# Binder design against the AMMECR1 domain of human AMMECR1-like protein

A glycine on the edge of a β-strand marked this site on the AMMECR1 domain of human AMMECR1-like protein, offering its backbone for pairing with a 75-residue minibinder. Every structure described here, like every gain, loss or neutral effect, was a computational estimate rather than a measurement.

Target sequence: NTTKNLVVTAEMCCYCFDVLYCHLYGFPQPRLPRFTNDPYPLFVTWKTGRDKRLRGCIGTFSAMNLHSGLREYTLTSALKDSRFPPLTREELPKLFCSVSLLTNFEDASDYLDWEVGVHGIRIEFINEKGVKRTATYLPEVAKEQDWDQIQTIDSLLRKGGFKAPITSEFRKTIKLTRYRSEKVTISYAEYIASR

Starting binder: MRDKILKLLMEYAKEYREEKGISEEEILNNIQVFENDEDSPPLEVYLKGLIIVAELEDGEVEVINVETGFRVIYR

The two are predicted to dock like this:
């Protein structure tokens, strides 16, 4: 059993609950948290009820300083996800908060230097019109689709707008960056107990 | 703009939804929403056997099926 040092922590979820709680009750926003303020791409997810139904989830592949990023995306995910009405005070007791951070970005040695189910990938390529493009898949996408590495790369090229036939020679020209995703989830009950 | 893109993604996925017998709610629960430095963040549907993305390109919305490469442009 290997002990793993994650960047993501339960305190980050608690901070998100603090931000949301204060907003919904009209209190001043909380003081800055004690955890690191290093930049990471991030997603904040709210789920509700015993079946943990999705209630809001917005994020970015752009690296954001954690303090302002978590504050901003806490509220954006709760209030501005157009799939759902703005989250209400009465819903708080039923919530679960997840913080996902994208970490451990590494330049891969070639387009196959990554592992399905372990890494997310970002590719950079020159399309058929000579324009540089990028595209990214989160780690779970390839596994959930039952794709191998090539299928994943080809799909990601299409997502990035590559319209020509994909050849093995073209695949060798892409620049691949691999990364990992770290996630922690806290219920409202757990948040309250920690206060 | 996210509202417009969301409506177009739901319209594009309608045939898939009807074919597979899945609800609009299930489609909505399988959308990932991104916000970035650009004015029109992408929305993507992630279902087994169907991944579609929508992009804003020169005032138009382009919906792309990433498995087939098939594309539809909406004005």
């Amino acid at each position: 059993n290997t002990t793993k040092n994650l960047v993501v922590t339960a305190e980050m979820c608690c901070y998100c609950f603090d931000v949301l709680y204060c907003h919904l009750y009209g209190f001043p926003q909380p003081r800055l948290p004690r955890f690191t303020n290093d930049p990471y791409p991030l997603f904040v997810t709210w789920k509700t009820g015993r079946d943990k139904r999705l209630r809001g989830c917005i994020g970015t592949f752009s690296a954001m300083n954690l303090h302002s990023g978590l504050r901003e995306y806490t509220l954006t995910s709760a209030l501005k996800d157009s799939r759902f009405p703005p989250l209400t005070r009465e819903e708080l007791p039923k919530l679960f908060c997840s913080v996902s951070l994208l970490t451990n970005f590494e330049d891969a040695s070639d387009y196959l230097d990554w592992e399905v189910g372990v890494h997310g990938i970002r590719i950079e390529f020159i399309n058929e019109k000579g324009v540089k493009r990028t595209a990214t898949y989160l780690p779970e996408v390839a596994k959930e689709q039952d794709w191998d590495q090539i299928q994943t790369i080809d799909s990601l090229l299409r997502k990035g707008g590559f319209k020509a036939p994909i050849t093995s020679e073209f695949r060798k020209t892409i620049k691949l960056t691999r990364y990992r995703s770290e996630k922690v989830t806290i219920s409202y009950a757990e948040y309250i107990a920690s206060r | 703009m996210r509202d417009k893109i969301l409506k177009l993604l739901m319209e594009y996925a309608k045939e898939y939804r009807e074919e597979k017998g899945i609800s609009e709610e299930e489609i909505l629960n399988n959308i990932q929403v991104f916000e970035n430095d650009e004015d029109s963040p992408p929305l993507e549907v992630y279902l087994k056997g169907l991944i579609i993305v929508a992009e804003l390109e020169d005032g138009e919305v382009e919906v792309i099926n990433v498995e087939t490469g098939f594309r539809v442009i909406y004005r």

In the starting design, the first lead, binder Val33 and Glu35 paired with target Gly59, while binder Phe34 rested against target Phe43 and Phe61. The binder's second helix met target Arg83, and its later strands faced a helical patch around target Val141, Gln145 and Lys159.

## The binder's sheet and its flanks

Asp37Lys + Ile64Phe was predicted to be tolerated, and the current lead stayed in place. Binder Lys37 formed a salt bridge with target Glu72 and met Ser62 and Met64, where aspartate had only grazed Ser62. Binder Phe64 lay against target Arg158 and Lys159, extending the isoleucine's marginal contact. However, the binder shifted and lost hydrogen bonds to target Ser82 and Tyr73, which may have offset these gains.

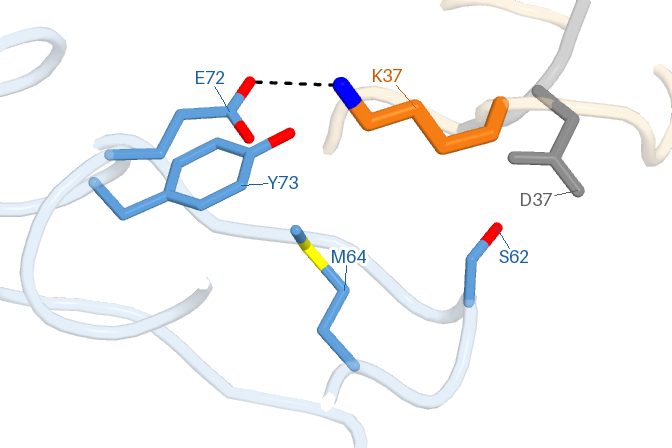
Asp37Lys beside target Ser62, Met64, Glu72 and Tyr73, with the old side chain gray, the new one orange and target residues blue. Each close-up shows one of several predicted models, with close polar atoms joined by dashes; the text counts only contacts that most of the models share.

Asn29Tyr + Ile51Met + Arg71Pro ranked far lower. In the current lead, binder Ile51 sat against target Gln145 and Trp147, binder Arg71 lay by target Lys163, and binder Asn29 brushed target Leu54. The mutant could not be placed reliably. Proline, which lacks a backbone NH, may have disrupted the fifth strand, but no change was tested alone.

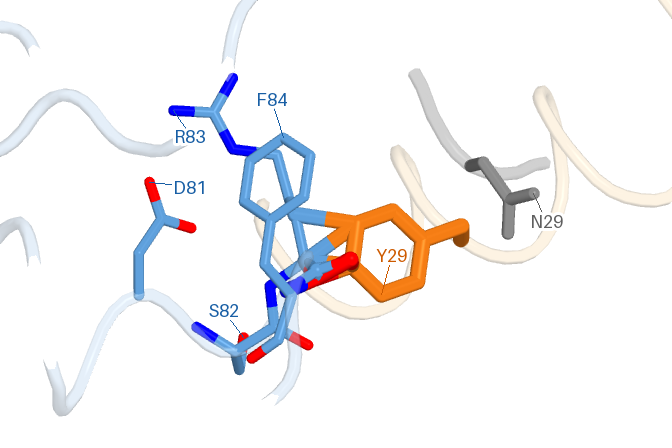
Asn29Tyr near target Asp81, Ser82, Arg83 and Phe84, with the old binder superimposed on the new pose.

With Gln32Met, in the first strand, the modelled interface deteriorated. Methionine retained the glutamine's contact with target Phe43 and also reached Leu138. Elsewhere, binder Gly49 lost its backbone hydrogen bond to target Gln145, and contacts around target Trp147 and Lys159 rearranged. The extra hydrophobic contact may have come at the expense of the fit on the helical patch.

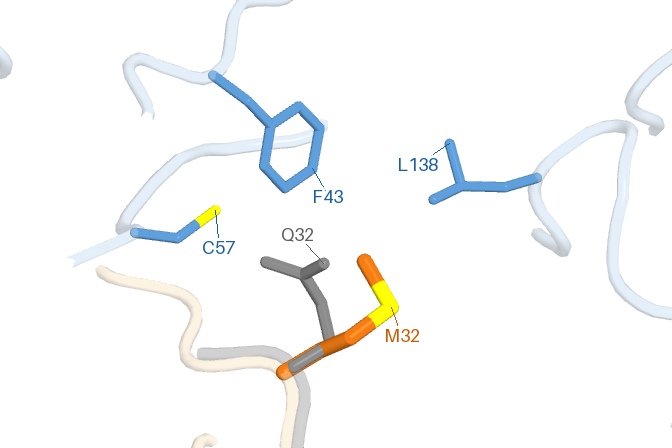
Gln32Met with target Phe43, Cys57 and Leu138.

Gln32Tyr + Phe34Leu + Tyr46Met was predicted to be damaging. It removed two binder rings: Phe34, from between target Phe43 and Phe61, and Tyr46, which had touched target Tyr137 and Val141 and hydrogen-bonded to Lys159. Lost aromatic packing was a plausible cause, although no dependable binding geometry emerged and the changes could not be separated.

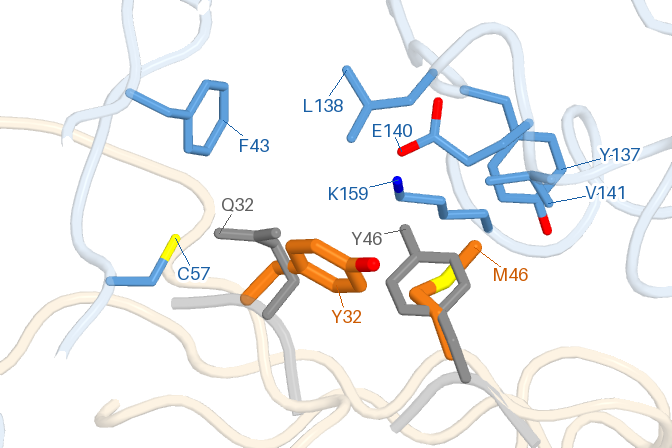
Tyr46Met and Gln32Tyr among target residues including Phe43, Tyr137, Val141 and Lys159.

Leu28Asp + Tyr46Phe + Ile64Tyr ranked about level with the current lead and was not kept. Binder Asp28 preserved the backbone hydrogen bond to target Arg83 but gave up the leucine's packing. Binder Phe46 still covered target Tyr137 and Val141 without bonding to Lys159, whose backbone instead bonded to binder Tyr64. This suggested that the ring at binder position 46 mattered more than its hydroxyl, though the other changes could have compensated.

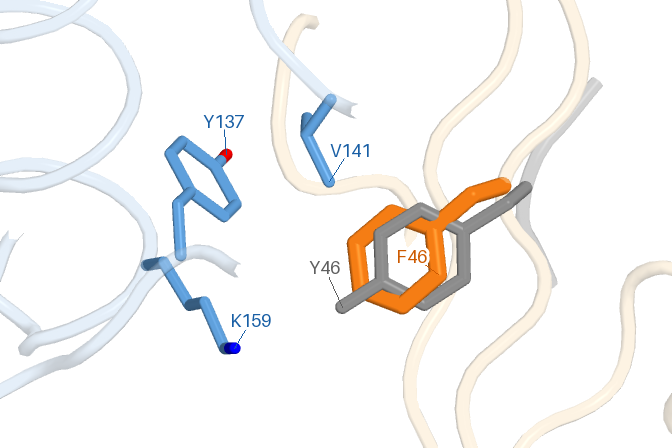
Tyr46Phe with target Tyr137, Val141 and Lys159.

## The first helix and the paired strands

The modelled interface improved with Arg2Glu, which became the current lead. The arginine, in the binder's first helix, had made only glancing contact with target Ile58 and Lys80, and glutamate found no lasting partner. Binder Glu35 gained packing against target Ile58. Removing a positive charge near target Lys80 may have helped the neighbouring strand settle.

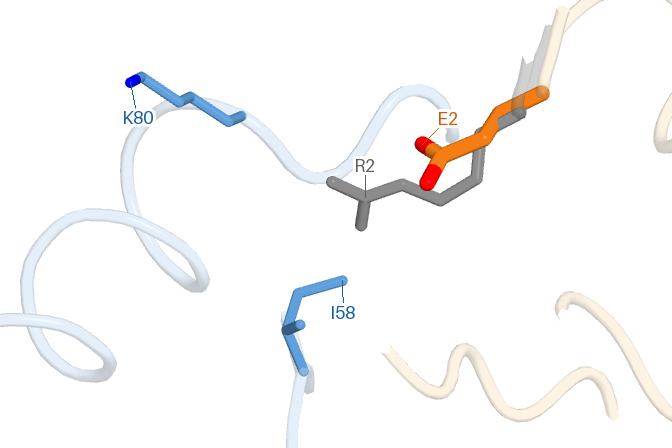
Arg2Glu with target Ile58 and Lys80.

Phe34Trp + Asp39Tyr + Tyr46Arg was predicted to be severely damaging. In the current lead, binder Asp39 formed a salt bridge with target Arg122 and hydrogen bonds with Thr134 and Thr136. The mutant replaced that acid, enlarged the ring facing target Phe43 and Phe61, and put a charge where tyrosine had covered target Tyr137 and Val141. Any of these could have explained why its placement became uncertain.

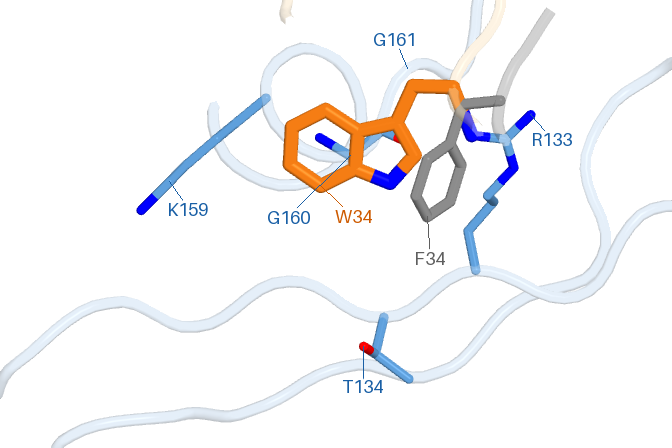
Phe34Trp near target Arg133, Thr134, Lys159, Gly160 and Gly161, with the old binder overlaid on the new pose.

Asp3Glu + Asn36Glu + Pro42Ile ranked higher, and all three changes were carried forward. Binder Glu36 hydrogen-bonded to target Ser62, which asparagine had scarcely reached. Binder position 3 still only skimmed target Ser82, and binder position 42 had no consistent contact before or after, although replacing proline may have regularized the second strand. Binder Val53 gained contact with target Lys159, while binder Asp39 lost its salt bridge. No single change could be credited.

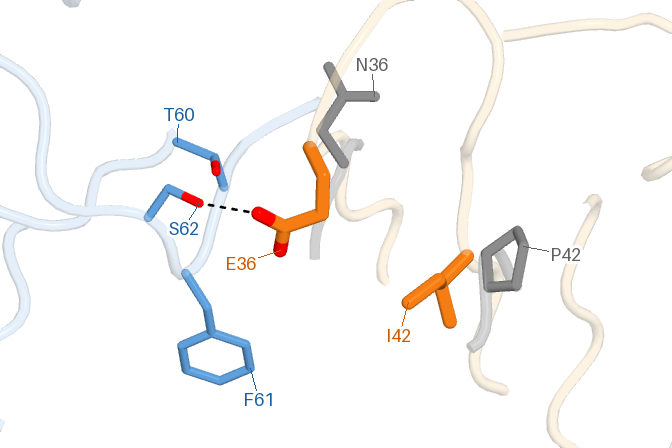
Asn36Glu and Pro42Ile, shown with target Thr60, Phe61 and Ser62.

With Leu6Ser + Glu36Tyr + Gly49Leu, the modelled interface deteriorated sharply. Binder Leu6 had leaned on target Arg83, binder Glu36 had bonded to target Ser62, and binder Gly49 had sat in a loop near target Gln145. No trustworthy pose remained, so lost helix packing and strain from replacing a flexible glycine were only possible explanations.

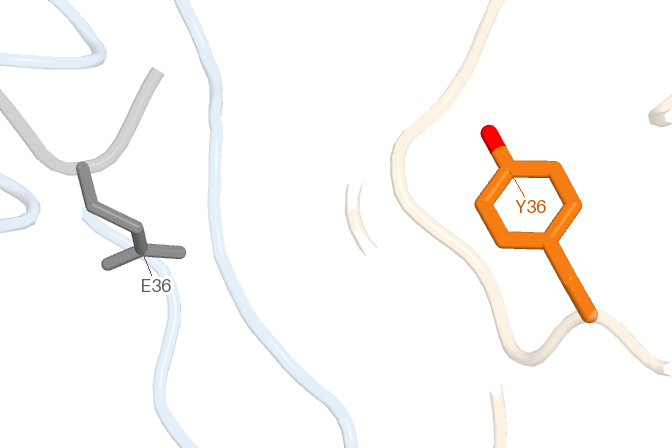
Glu36Tyr, with the old binder superimposed on the new pose.

Ile5Val + Glu35Ile was predicted to be advantageous and became the current lead. Binder position 5 made no persistent contact in either form. Binder Ile35 kept the backbone bonds to target Gly59 and Thr60 and the contact with Ile58, but no longer reached Tyr73. Binder Glu36 gained a hydrogen bond to target Thr60, and binder Glu3 settled against target Ser82. A hydrophobic, β-branched residue plausibly suited the paired strand, though its effect was not isolated.

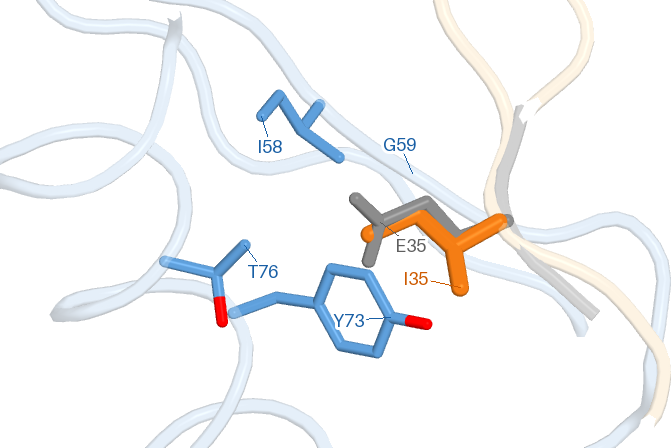
Glu35Ile with target Ile58, Gly59, Tyr73 and Thr76.

## Side chains along the first strand

Glu36Tyr on its own ranked lower. Tyrosine stayed against target Phe61 but lost the glutamate's hydrogen bonds to target Thr60, Ser62 and the Phe61 backbone. A bulky ring may have fitted poorly at this polar edge.

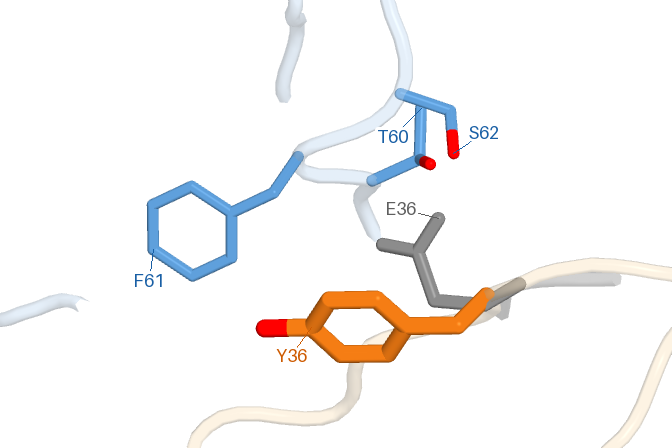
Glu36Tyr with target Thr60, Phe61 and Ser62.

Gln32Lys was predicted to be damaging. Glutamine had lightly touched target Leu138, Glu140 and Val141, and lysine merely brushed the first two, forming no salt bridge. Binder Leu47 lost its backbone bond to target Gln145, and the first helix lost packing against target Ser82. The local contacts alone did not explain the decline.

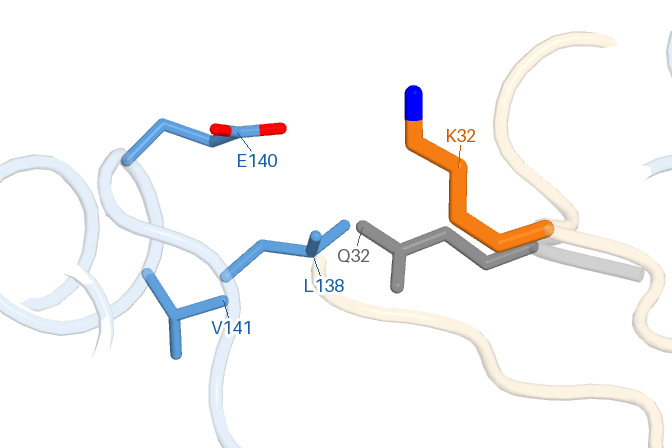
Gln32Lys with target Leu138, Glu140 and Val141.

Glu36Asn left the ranking essentially unchanged, so the current lead kept glutamate. Asparagine gave up the hydrogen bonds to target Thr60, Phe61 and Ser62, retaining only faint contact with Ser62. Those bonds therefore seemed dispensable, and tyrosine's earlier penalty more likely reflected its size or shape.

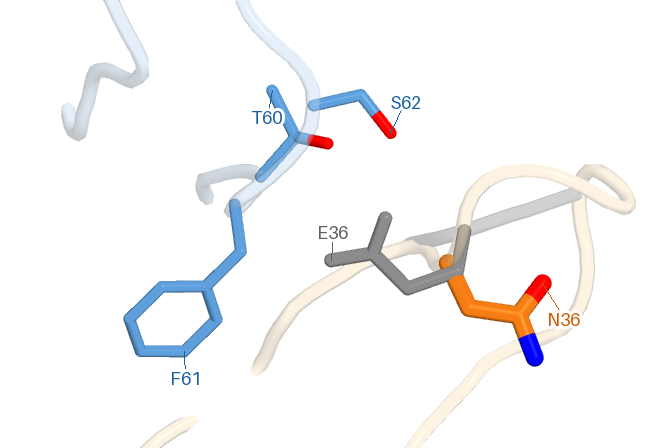
Glu36Asn with target Thr60, Phe61 and Ser62.

Phe34Tyr + Glu36Asn ranked far lower. Binder Tyr34 still lay against target Phe43 and Phe61, and binder Asn36 again hardly reached target Ser62. Because Glu36Asn alone had been tolerated, the drop pointed to Phe34Tyr, at least in this combination. The added hydroxyl may have been costly to bury in a hydrophobic site, although the ring's contacts revealed no such problem.

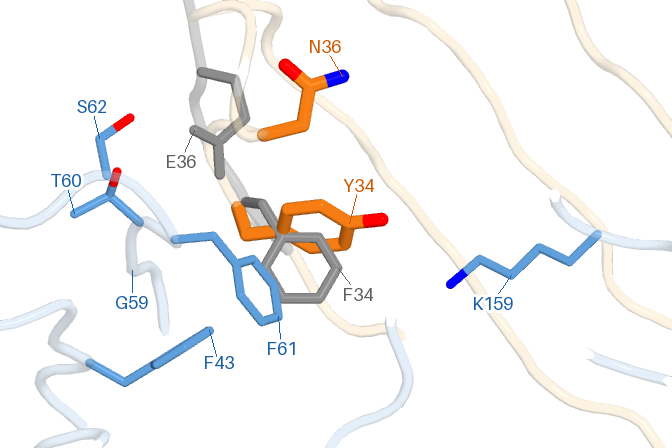
Phe34Tyr and Glu36Asn among target residues including Phe43, Thr60, Phe61 and Ser62.

## The whole interface

The best design carried Arg2Glu + Asp3Glu + Ile5Val + Glu35Ile + Asn36Glu + Pro42Ile. It ranked far higher than the start, and its interface was predicted with confidence.

Final binder: MEEKVLKLLMEYAKEYREEKGISEEEILNNIQVFIEDEDSPILEVYLKGLIIVAELEDGEVEVINVETGFRVIYR

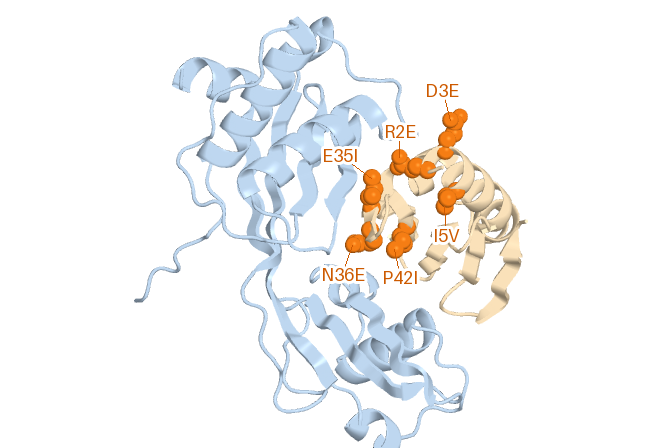
The final complex, with the target pale blue, the binder pale orange and side chains that differ from the start as orange spheres.

The predictions favored a binder strand paired with target Gly59 and Thr60, with β-branched hydrophobic residues at binder positions 33 and 35 against target Ile58. Between them, they favored phenylalanine at position 34, facing target Phe43 and Phe61. Glutamine was the best residue tried at binder position 32, and either glutamate or asparagine suited position 36.

On the helical patch, the favored designs kept an aromatic ring at binder position 46 over target Tyr137 and Val141. They also kept aliphatic residues at binder positions 51, 53 and 66 against target Trp147, Arg158 and Lys159, salt bridges from binder Glu44 and Lys48 to target Lys159 and Asp146, and backbone bonds to target Gln145. At the target's Arg83 loop, binder Leu6 and Leu28 supplied the packing, and glutamate was preferred to arginine at nearby binder position 2.

The predictions disfavored methionine or lysine at binder position 32, tyrosine at position 36 and, at least alongside Asn36, tyrosine at position 34. Other replacements of binder Phe34, non-aromatic residues at position 46, leucine at position 49 and proline in the fifth strand appeared only in lower-ranked combinations, which made them suspect without establishing their individual effects.